# Reading a nanobody interface on a diguanylate cyclase

A tryptophan, flanked by arginines and small alanines, marks a largely helical site on a diguanylate cyclase from Thalassovita. Our binder is a nanobody. All structures and binding outcomes here come from computation, not measurement.

Target: MNTQDMRAELNDALGRHAAWKIRLREAAISKETDLPVDMIKRDDCCKFGKWLQALPAETRNSTEAQTVQDLHAKFHSVAGNVAEQIAAGQIDGALAALDGQVYKTSSDSLARAVTHWRTSLHR

Starting nanobody: QVQLVESGGGLVQAGGSLRLSCAASGRLSSSQVVGWFRQAPGKERDIVAAIIAGHGTTYYADSVKGRFTISRDNAKNTVYLQMNSLKPEDTAVYYCNADEIFVARGGDSESWGQGTQVTVSS

Folding the sequences together gives this model.
């Protein structure tokens, strides 16, 4: 995969990442208790996670890629805990978690790492 | 697989308004997120706004908050982006996309289409 294709995927991933909060908030508002919590907690069921898994090992082993993979897994753990609260009917707790510092820090850290990785790619 | 077609772009003076449409070829799932993205010349594609097809929960990038409004018309399977107080830096090709977010499905035929050009003159 060339660096232009990688930059495009990383950019698309940033856009999809921005949508996670509104999707979880909608699930809470609609009391969507049949969420796939176990899959949300995994970092390899979403489009970006599957893309990461499909990369050559040389690419995945770079410092920038490893940072993104670690923060992506941490974000999925945080998002999965929100989804777990929704599935348990703990809607007020889930909404509070979405607006809380743990969620904000994990989300912002991942977005910064993806942006840094994209920027580090050269022609 | 639902196809999305963007329309409503054009040339407009700074401070003017445009309304973009994202027409779906079929019914959008209530859990799908429809996002508007834009790509300016020499830049990468960035998210602008998004709306859940079901309850209408919305997201806006900081650069467009207060100026752009995303909305939907379920009867027409169409999502709109109302762009007010346009600035030259809003000049871009605008694309829409629908995505489930949580779990990627096999056979993903996600299409960005050709987009619709918005040009804001000073």
């Amino acid at each position: 995969m060339n660096t232009q294709d990688m930059r495009a995927e990383l950019n698309d991933a940033l856009g999809r990442h921005a949508a996670w909060k509104i999707r979880l908030r909608e699930a809470a508002i609609s009391k969507e208790t049949d969420l796939p919590v176990d899959m949300i907690k995994r970092d390899d069921c979403c489009k970006f996670g599957k893309w990461l898994q499909a990369l050559p090992a040389e690419t995945r082993n770079s410092t920038e890629a490893q940072t993104v993979q670690d923060l992506h897994a941490k974000f999925h753990s945080v998002a999965g805990n929100v989804a777990e609260q929704i599935a348990a009917g703990q809607i007020d707790g889930a909404l509070a978690a979405l607006d809380g510092q743990v969620y904000k820090t994990s989300s912002d850290s991942l977005a910064r790492a993806v942006t840094h990785w994209r920027t580090s790619l050269h022609r | 697989q639902v196809q999305l077609v963007e329309s409503g772009g054009g040339l407009v003076q700074a401070g003017g308004s445009l309304r973009l449409s994202c027409a779906a070829s079929g019914r959008l799932s209530s859990s799908q997120v429809v996002g508007w993205f834009r790509q300016a010349p020499g830049k990468e594609r960035d998210i602008v706004a998004a709306i859940i097809a079901g309850h209408g929960t919305t997201y806006y990038a900081d650069s467009v908050k207060g100026r752009f409004t995303i909305s939907r018309d379920n009867a027409k399977n169409t999502v709109y982006l109302q762009m007010n107080s346009l600035k030259p830096e809003d000049t871009a090709v605008y694309y829409c996309n629908a995505d489930e977010i949580f779990v990627a499905r096999g056979g993903d035929s996600e299409s960005w289409g050709q987009g619709t050009q918005v040009t804001v003159s000073s």

Numbering runs sequentially along each chain and follows no antibody scheme.

## CDR3 and the surface around target Trp20

Round 1. Swapped into the starting design, p.Val103Pro greatly boosts predicted binding. Valine at this CDR3 position rests only against target Met39, whereas proline also reaches Trp20, Ile40 and Cys45. Its ring restricts the backbone, and plausibly holds the loop in a shape that suits this hydrophobic patch. The proline is carried forward.

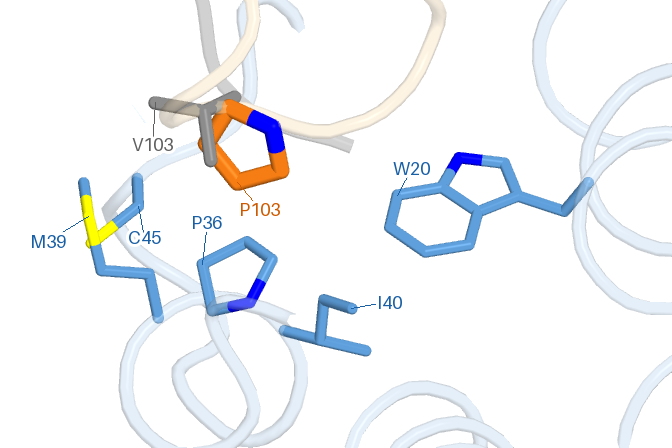
The p.Val103Pro change beside target Trp20, Met39, Ile40 and Cys45, with the old side chain gray, the new one orange and target residues blue. In every panel, a dashed line is a polar contact in that particular model; the discussion ignores those that don't recur across predictions.

Round 2. The p.Pro103Ala variant is predicted to bind far worse than the best design so far. No reliable bound structure emerges, so its contacts cannot be read. Alanine presumably supplies neither proline's rigidity nor its nonpolar surface. Proline stays.

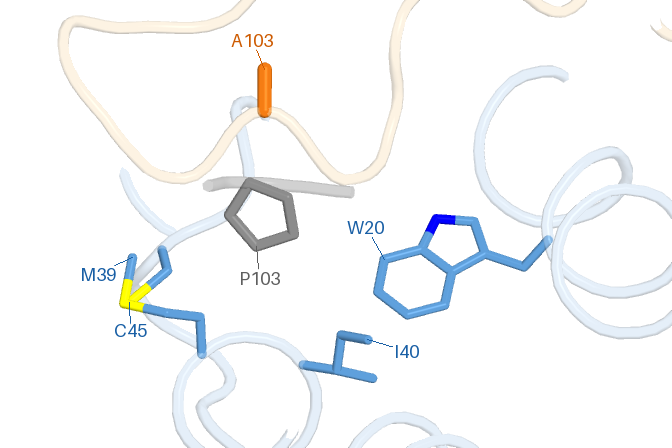
The p.Pro103Ala change with target Trp20, Met39, Ile40 and Cys45.

Round 3. With p.Ile101Leu and p.Pro103Leu present, the binder's modelled hold loosens sharply. The original Ile101 lies against target Ala19, Trp20 and Arg23, but this variant cannot be placed with confidence. We cannot divide the blame, although retaining hydrophobicity is evidently not enough. Both changes are dropped.

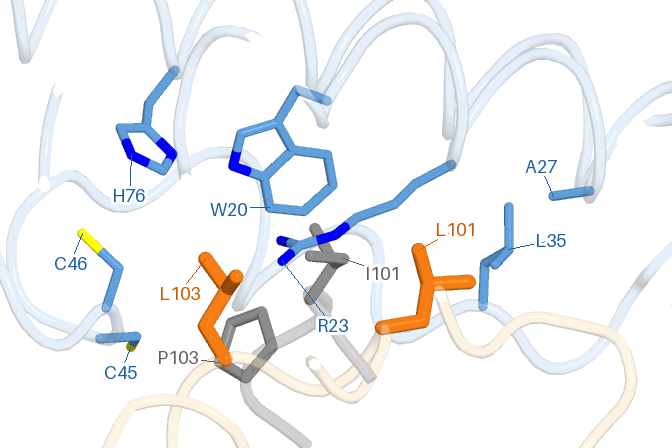
The p.Ile101Leu and p.Pro103Leu changes, with target residues including Trp20, Arg23 and Cys45.

## The CDR loops along target Arg23 and Glu26

Round 4. Carrying p.Ser30Asn and p.Ile52Thr, the binder improves in predicted binding. CDR1 position 30 only grazes target Glu26, before and after. In CDR2, Thr52 trades isoleucine's contact with target Arg23 for one with Ile22, and adds a hydrogen bond to Glu26. A hydroxyl suits that carboxylate and may explain the gain, but neither change is tested alone. Both are kept.

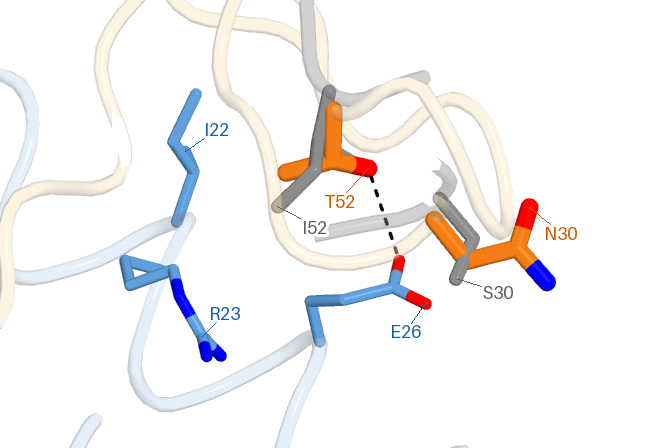
The p.Ser30Asn and p.Ile52Thr changes near target Ile22, Arg23 and Glu26.

Round 5. Introduced into the best design so far, p.Ser31Phe severely impairs predicted binding. Serine in CDR1 makes a backbone hydrogen bond to target Arg23; phenylalanine loses it and merely brushes target Glu32. Binder Ile101 also leaves target Ala19 and Trp20, and Pro103 leaves Met39, suggesting that the bulky ring disturbs how CDR3 sits. Serine remains.

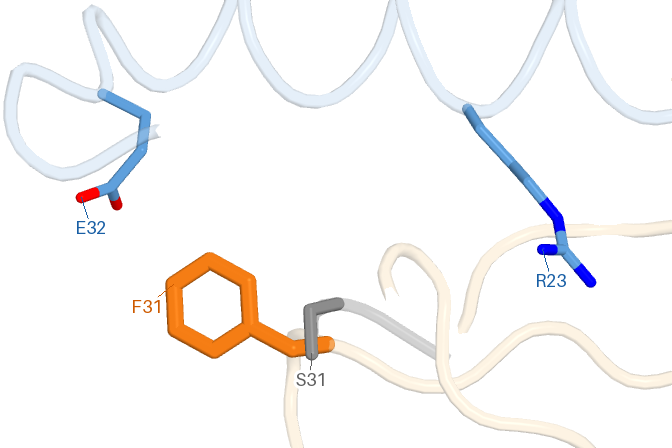
The p.Ser31Phe change with target Arg23 and Glu32.

Round 6. The variant with p.Ser31Asp and p.Phe102Ile is expected to bind much worse. Asp31 keeps the backbone bond and adds a salt bridge to target Arg23, but brings its negative charge close to target Glu32. In CDR3, Ile102 retains target Trp20, Arg23, Pro36 and Ile40, yet loses phenylalanine's reach to Leu24, Ala27 and Leu35. Repulsion, poorer filling or both could be responsible. Neither change is kept.

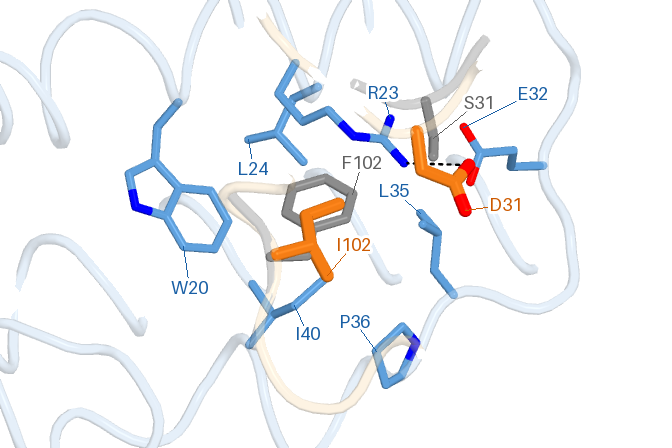
The p.Ser31Asp and p.Phe102Ile changes, with target residues including Trp20, Arg23, Glu32 and Leu35.

Round 7. With p.His55Val and p.Pro103Val in place, the predicted hold weakens greatly. Val55 in CDR2 keeps the backbone bond to target Glu26, but loses histidine's side-chain hydrogen bonds and its contacts with Ile29 and Ser30. Val103 touches target Pro36 and Met39 while giving up Trp20, Ile40 and Cys45. Undoing round 1 probably accounts for some of the loss, leaving the cost of Val55 unknown. Both are discarded.

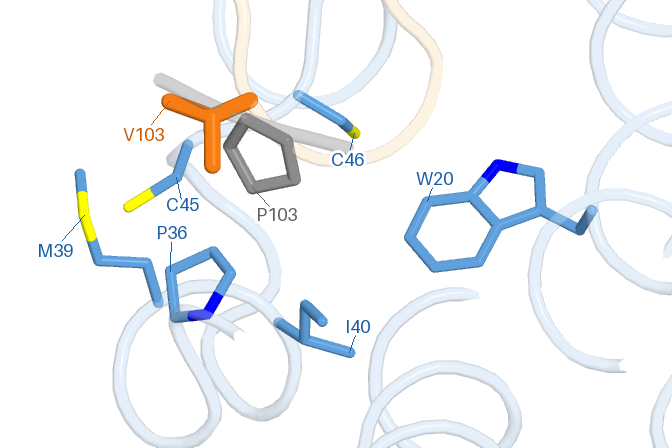
The p.Pro103Val change, with target residues including Trp20, Pro36, Met39 and Ile40.

## CDR2 on the helix from target Ala18 to Ser30

Round 8. Carrying p.Thr57Phe, the binder is predicted to bind better than the best design so far. Threonine touches target Ile22 and Arg25, and phenylalanine extends that footprint to Glu26 and Ile29. The isoleucines and the carbon stems of the charged residues offer a nonpolar surface, which a larger hydrophobic side chain likely covers better. Phe57 is carried forward.

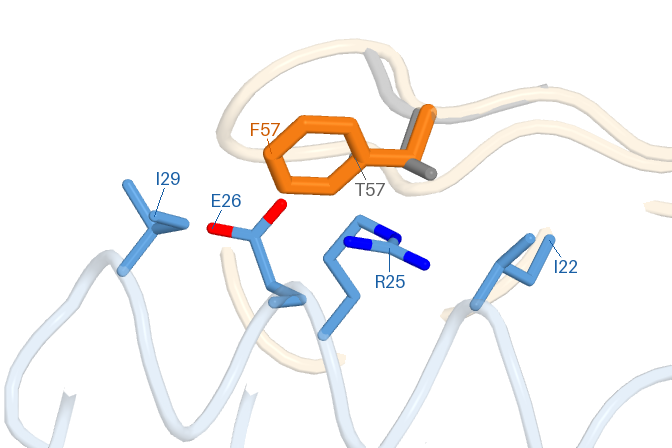
The p.Thr57Phe change with target Ile22, Arg25, Glu26 and Ile29.

Round 9. Swapped in, p.Tyr59Glu leaves predicted binding essentially unaltered. Tyrosine lies against target Ala18 and Ile22, and glutamate keeps only Ile22. The aromatic ring and its Ala18 contact therefore seem to contribute little. With nothing gained, tyrosine stays.

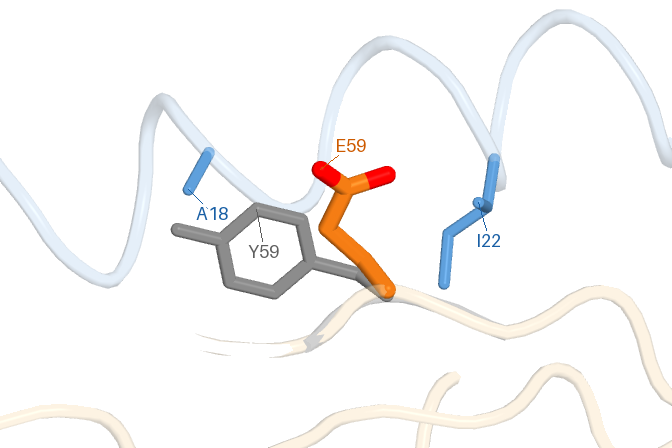
The p.Tyr59Glu change with target Ala18 and Ile22.

Round 10. The p.His55Arg variant is expected to bind about equally well. Arginine preserves the backbone bond to target Glu26 and the packing against Glu26 and Ile29, but loses the side-chain hydrogen bond to Glu26 and the Ser30 contact. No salt bridge appears: placing opposite charges nearby does not guarantee that they pair. Histidine is retained.

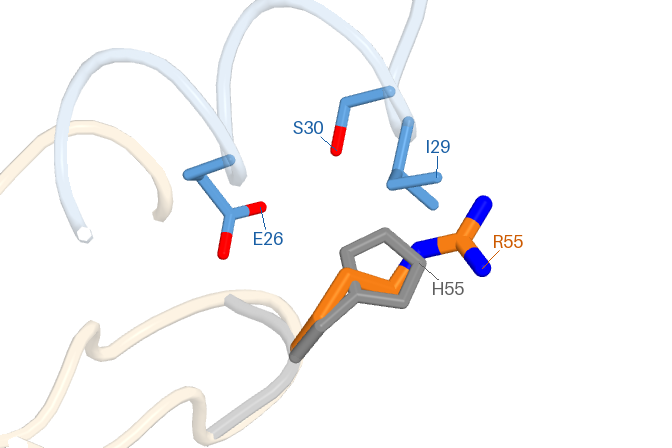
The p.His55Arg change with target Glu26, Ile29 and Ser30.

Round 11. With p.Phe57Ile present, the modelled grip holds roughly steady. Isoleucine covers target Ile22, Arg25, Glu26 and Ile29 just as phenylalanine does, which suggests that nonpolar coverage matters here more than aromaticity. Phe57 remains.

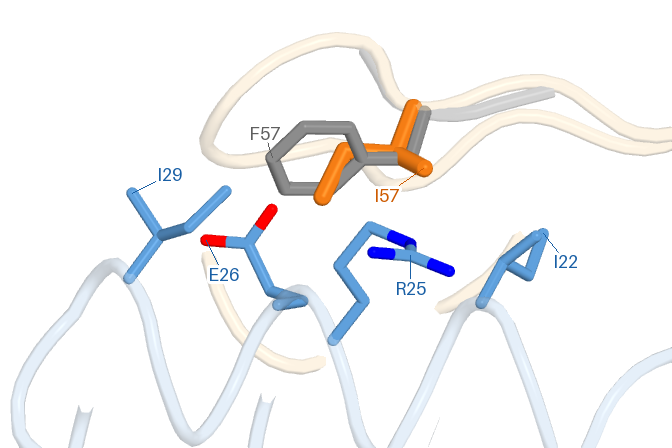
The p.Phe57Ile change with target Ile22, Arg25, Glu26 and Ile29.

## CDR3 and CDR2 across the central helix

Round 12. Carrying p.Phe57Ile and p.Ile101Leu, the binder is impaired in predicted binding. Ile57 again keeps its contacts and was neutral alone, which points to Leu101. This residue leaves target Ala19 and Trp20, lying instead against Arg23 and Glu26. Binder Ser31 loses its bond to target Arg23, and Pro103 loses Met39. New salt bridges from binder Asp99 to target Arg16 and Arg23 do not make up the difference. Isoleucine's branching near the backbone apparently fits better, and neither change is adopted.

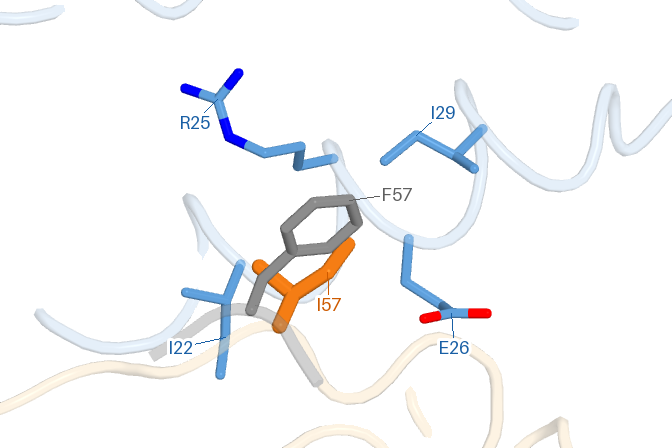
The p.Phe57Ile change beside target Ile22, Arg25, Glu26 and Ile29.

Round 13. Swapped into the best design so far, p.Glu100Gln and p.Glu110Ile together make no real difference to predicted binding. Gln100 keeps glutamate's hydrogen bond to target Arg23, which uses the backbone and so needs no charged side chain. Ile110 gives up the contact with target Lys47, while binder Asp99 and Ile101 gain polar contacts with target Arg16. Either the glutamates matter little or the effects offset each other. Both glutamates stay.

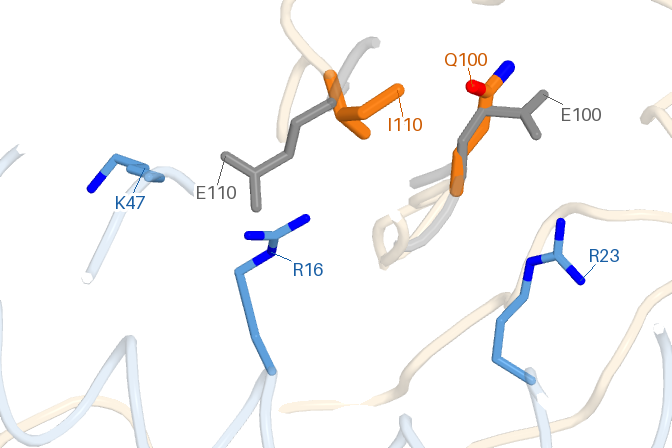
The p.Glu100Gln and p.Glu110Ile changes with target Arg16, Arg23 and Lys47.

Round 14. The p.Ile101Pro variant is predicted to bind worse. Isoleucine's packing against target Ala19, Trp20 and Arg23 disappears, and proline finds no lasting contact. Binder Ser31 and Glu100 also lose their backbone bonds to target Arg23. The ring that helps at position 103 probably imposes an unsuitable loop shape here. Ile101 stays.

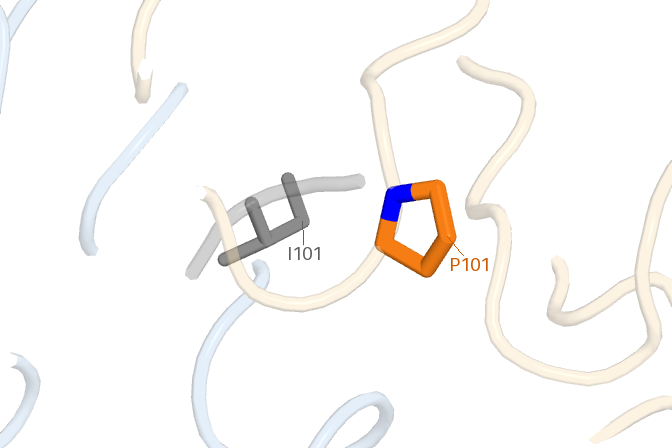
The p.Ile101Pro change, with the old binder laid onto the new pose and no target residue close enough to draw.

Round 15. With p.Phe57Leu present, the predicted hold stays about the same. Leucine meets target Ile22, Arg25, Glu26 and Ile29, like phenylalanine and isoleucine, so this surface seems to accept several hydrophobic shapes. Phe57 is kept.

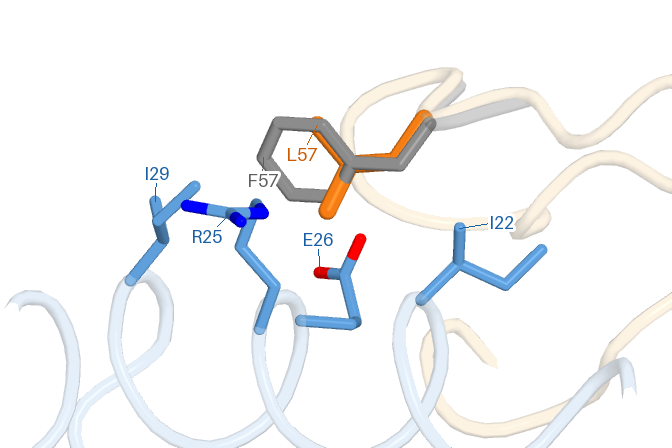
The p.Phe57Leu change with target Ile22, Arg25, Glu26 and Ile29.

## What the target wants

The best design overall is the one from round 8, combining p.Ser30Asn, p.Ile52Thr, p.Thr57Phe and p.Val103Pro. It is predicted to bind far better than the start, with a confidently modelled interface.

Final nanobody: QVQLVESGGGLVQAGGSLRLSCAASGRLSNSQVVGWFRQAPGKERDIVAAITAGHGFTYYADSVKGRFTISRDNAKNTVYLQMNSLKPEDTAVYYCNADEIFPARGGDSESWGQGTQVTVSS

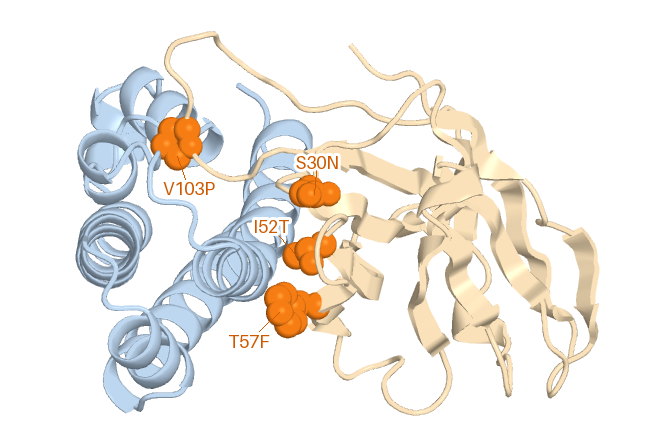
The whole final complex, with the target pale blue, the binder pale orange and side chains that differ from the start shown as orange spheres.

The predictions favor a precisely shaped hydrophobic CDR3 around target Trp20: Ile101 against Ala19 and Arg23, and Pro103 against Met39, Ile40 and Cys45. Between them, binder Phe102 reaches target Leu24 and Leu35 and is worth preserving, though it is never changed alone. In CDR1, they favor the small Ser31, whose backbone bonds to target Arg23.

In CDR2, they favor a sizeable hydrophobic residue at position 57, whether phenylalanine, isoleucine or leucine, and probably a hydrogen-bonding threonine at 52 beside target Glu26. Binder positions 55, 59, 100 and 110 tolerate some substitution. Framework Glu44 and Arg45 form salt bridges with target Arg7 and Asp12, but their importance is untested.

The predictions argue against replacing Pro103, putting leucine or proline at 101, or adding a bulky ring at 31. They also discourage trading the packing around target Trp20 for extra salt bridges.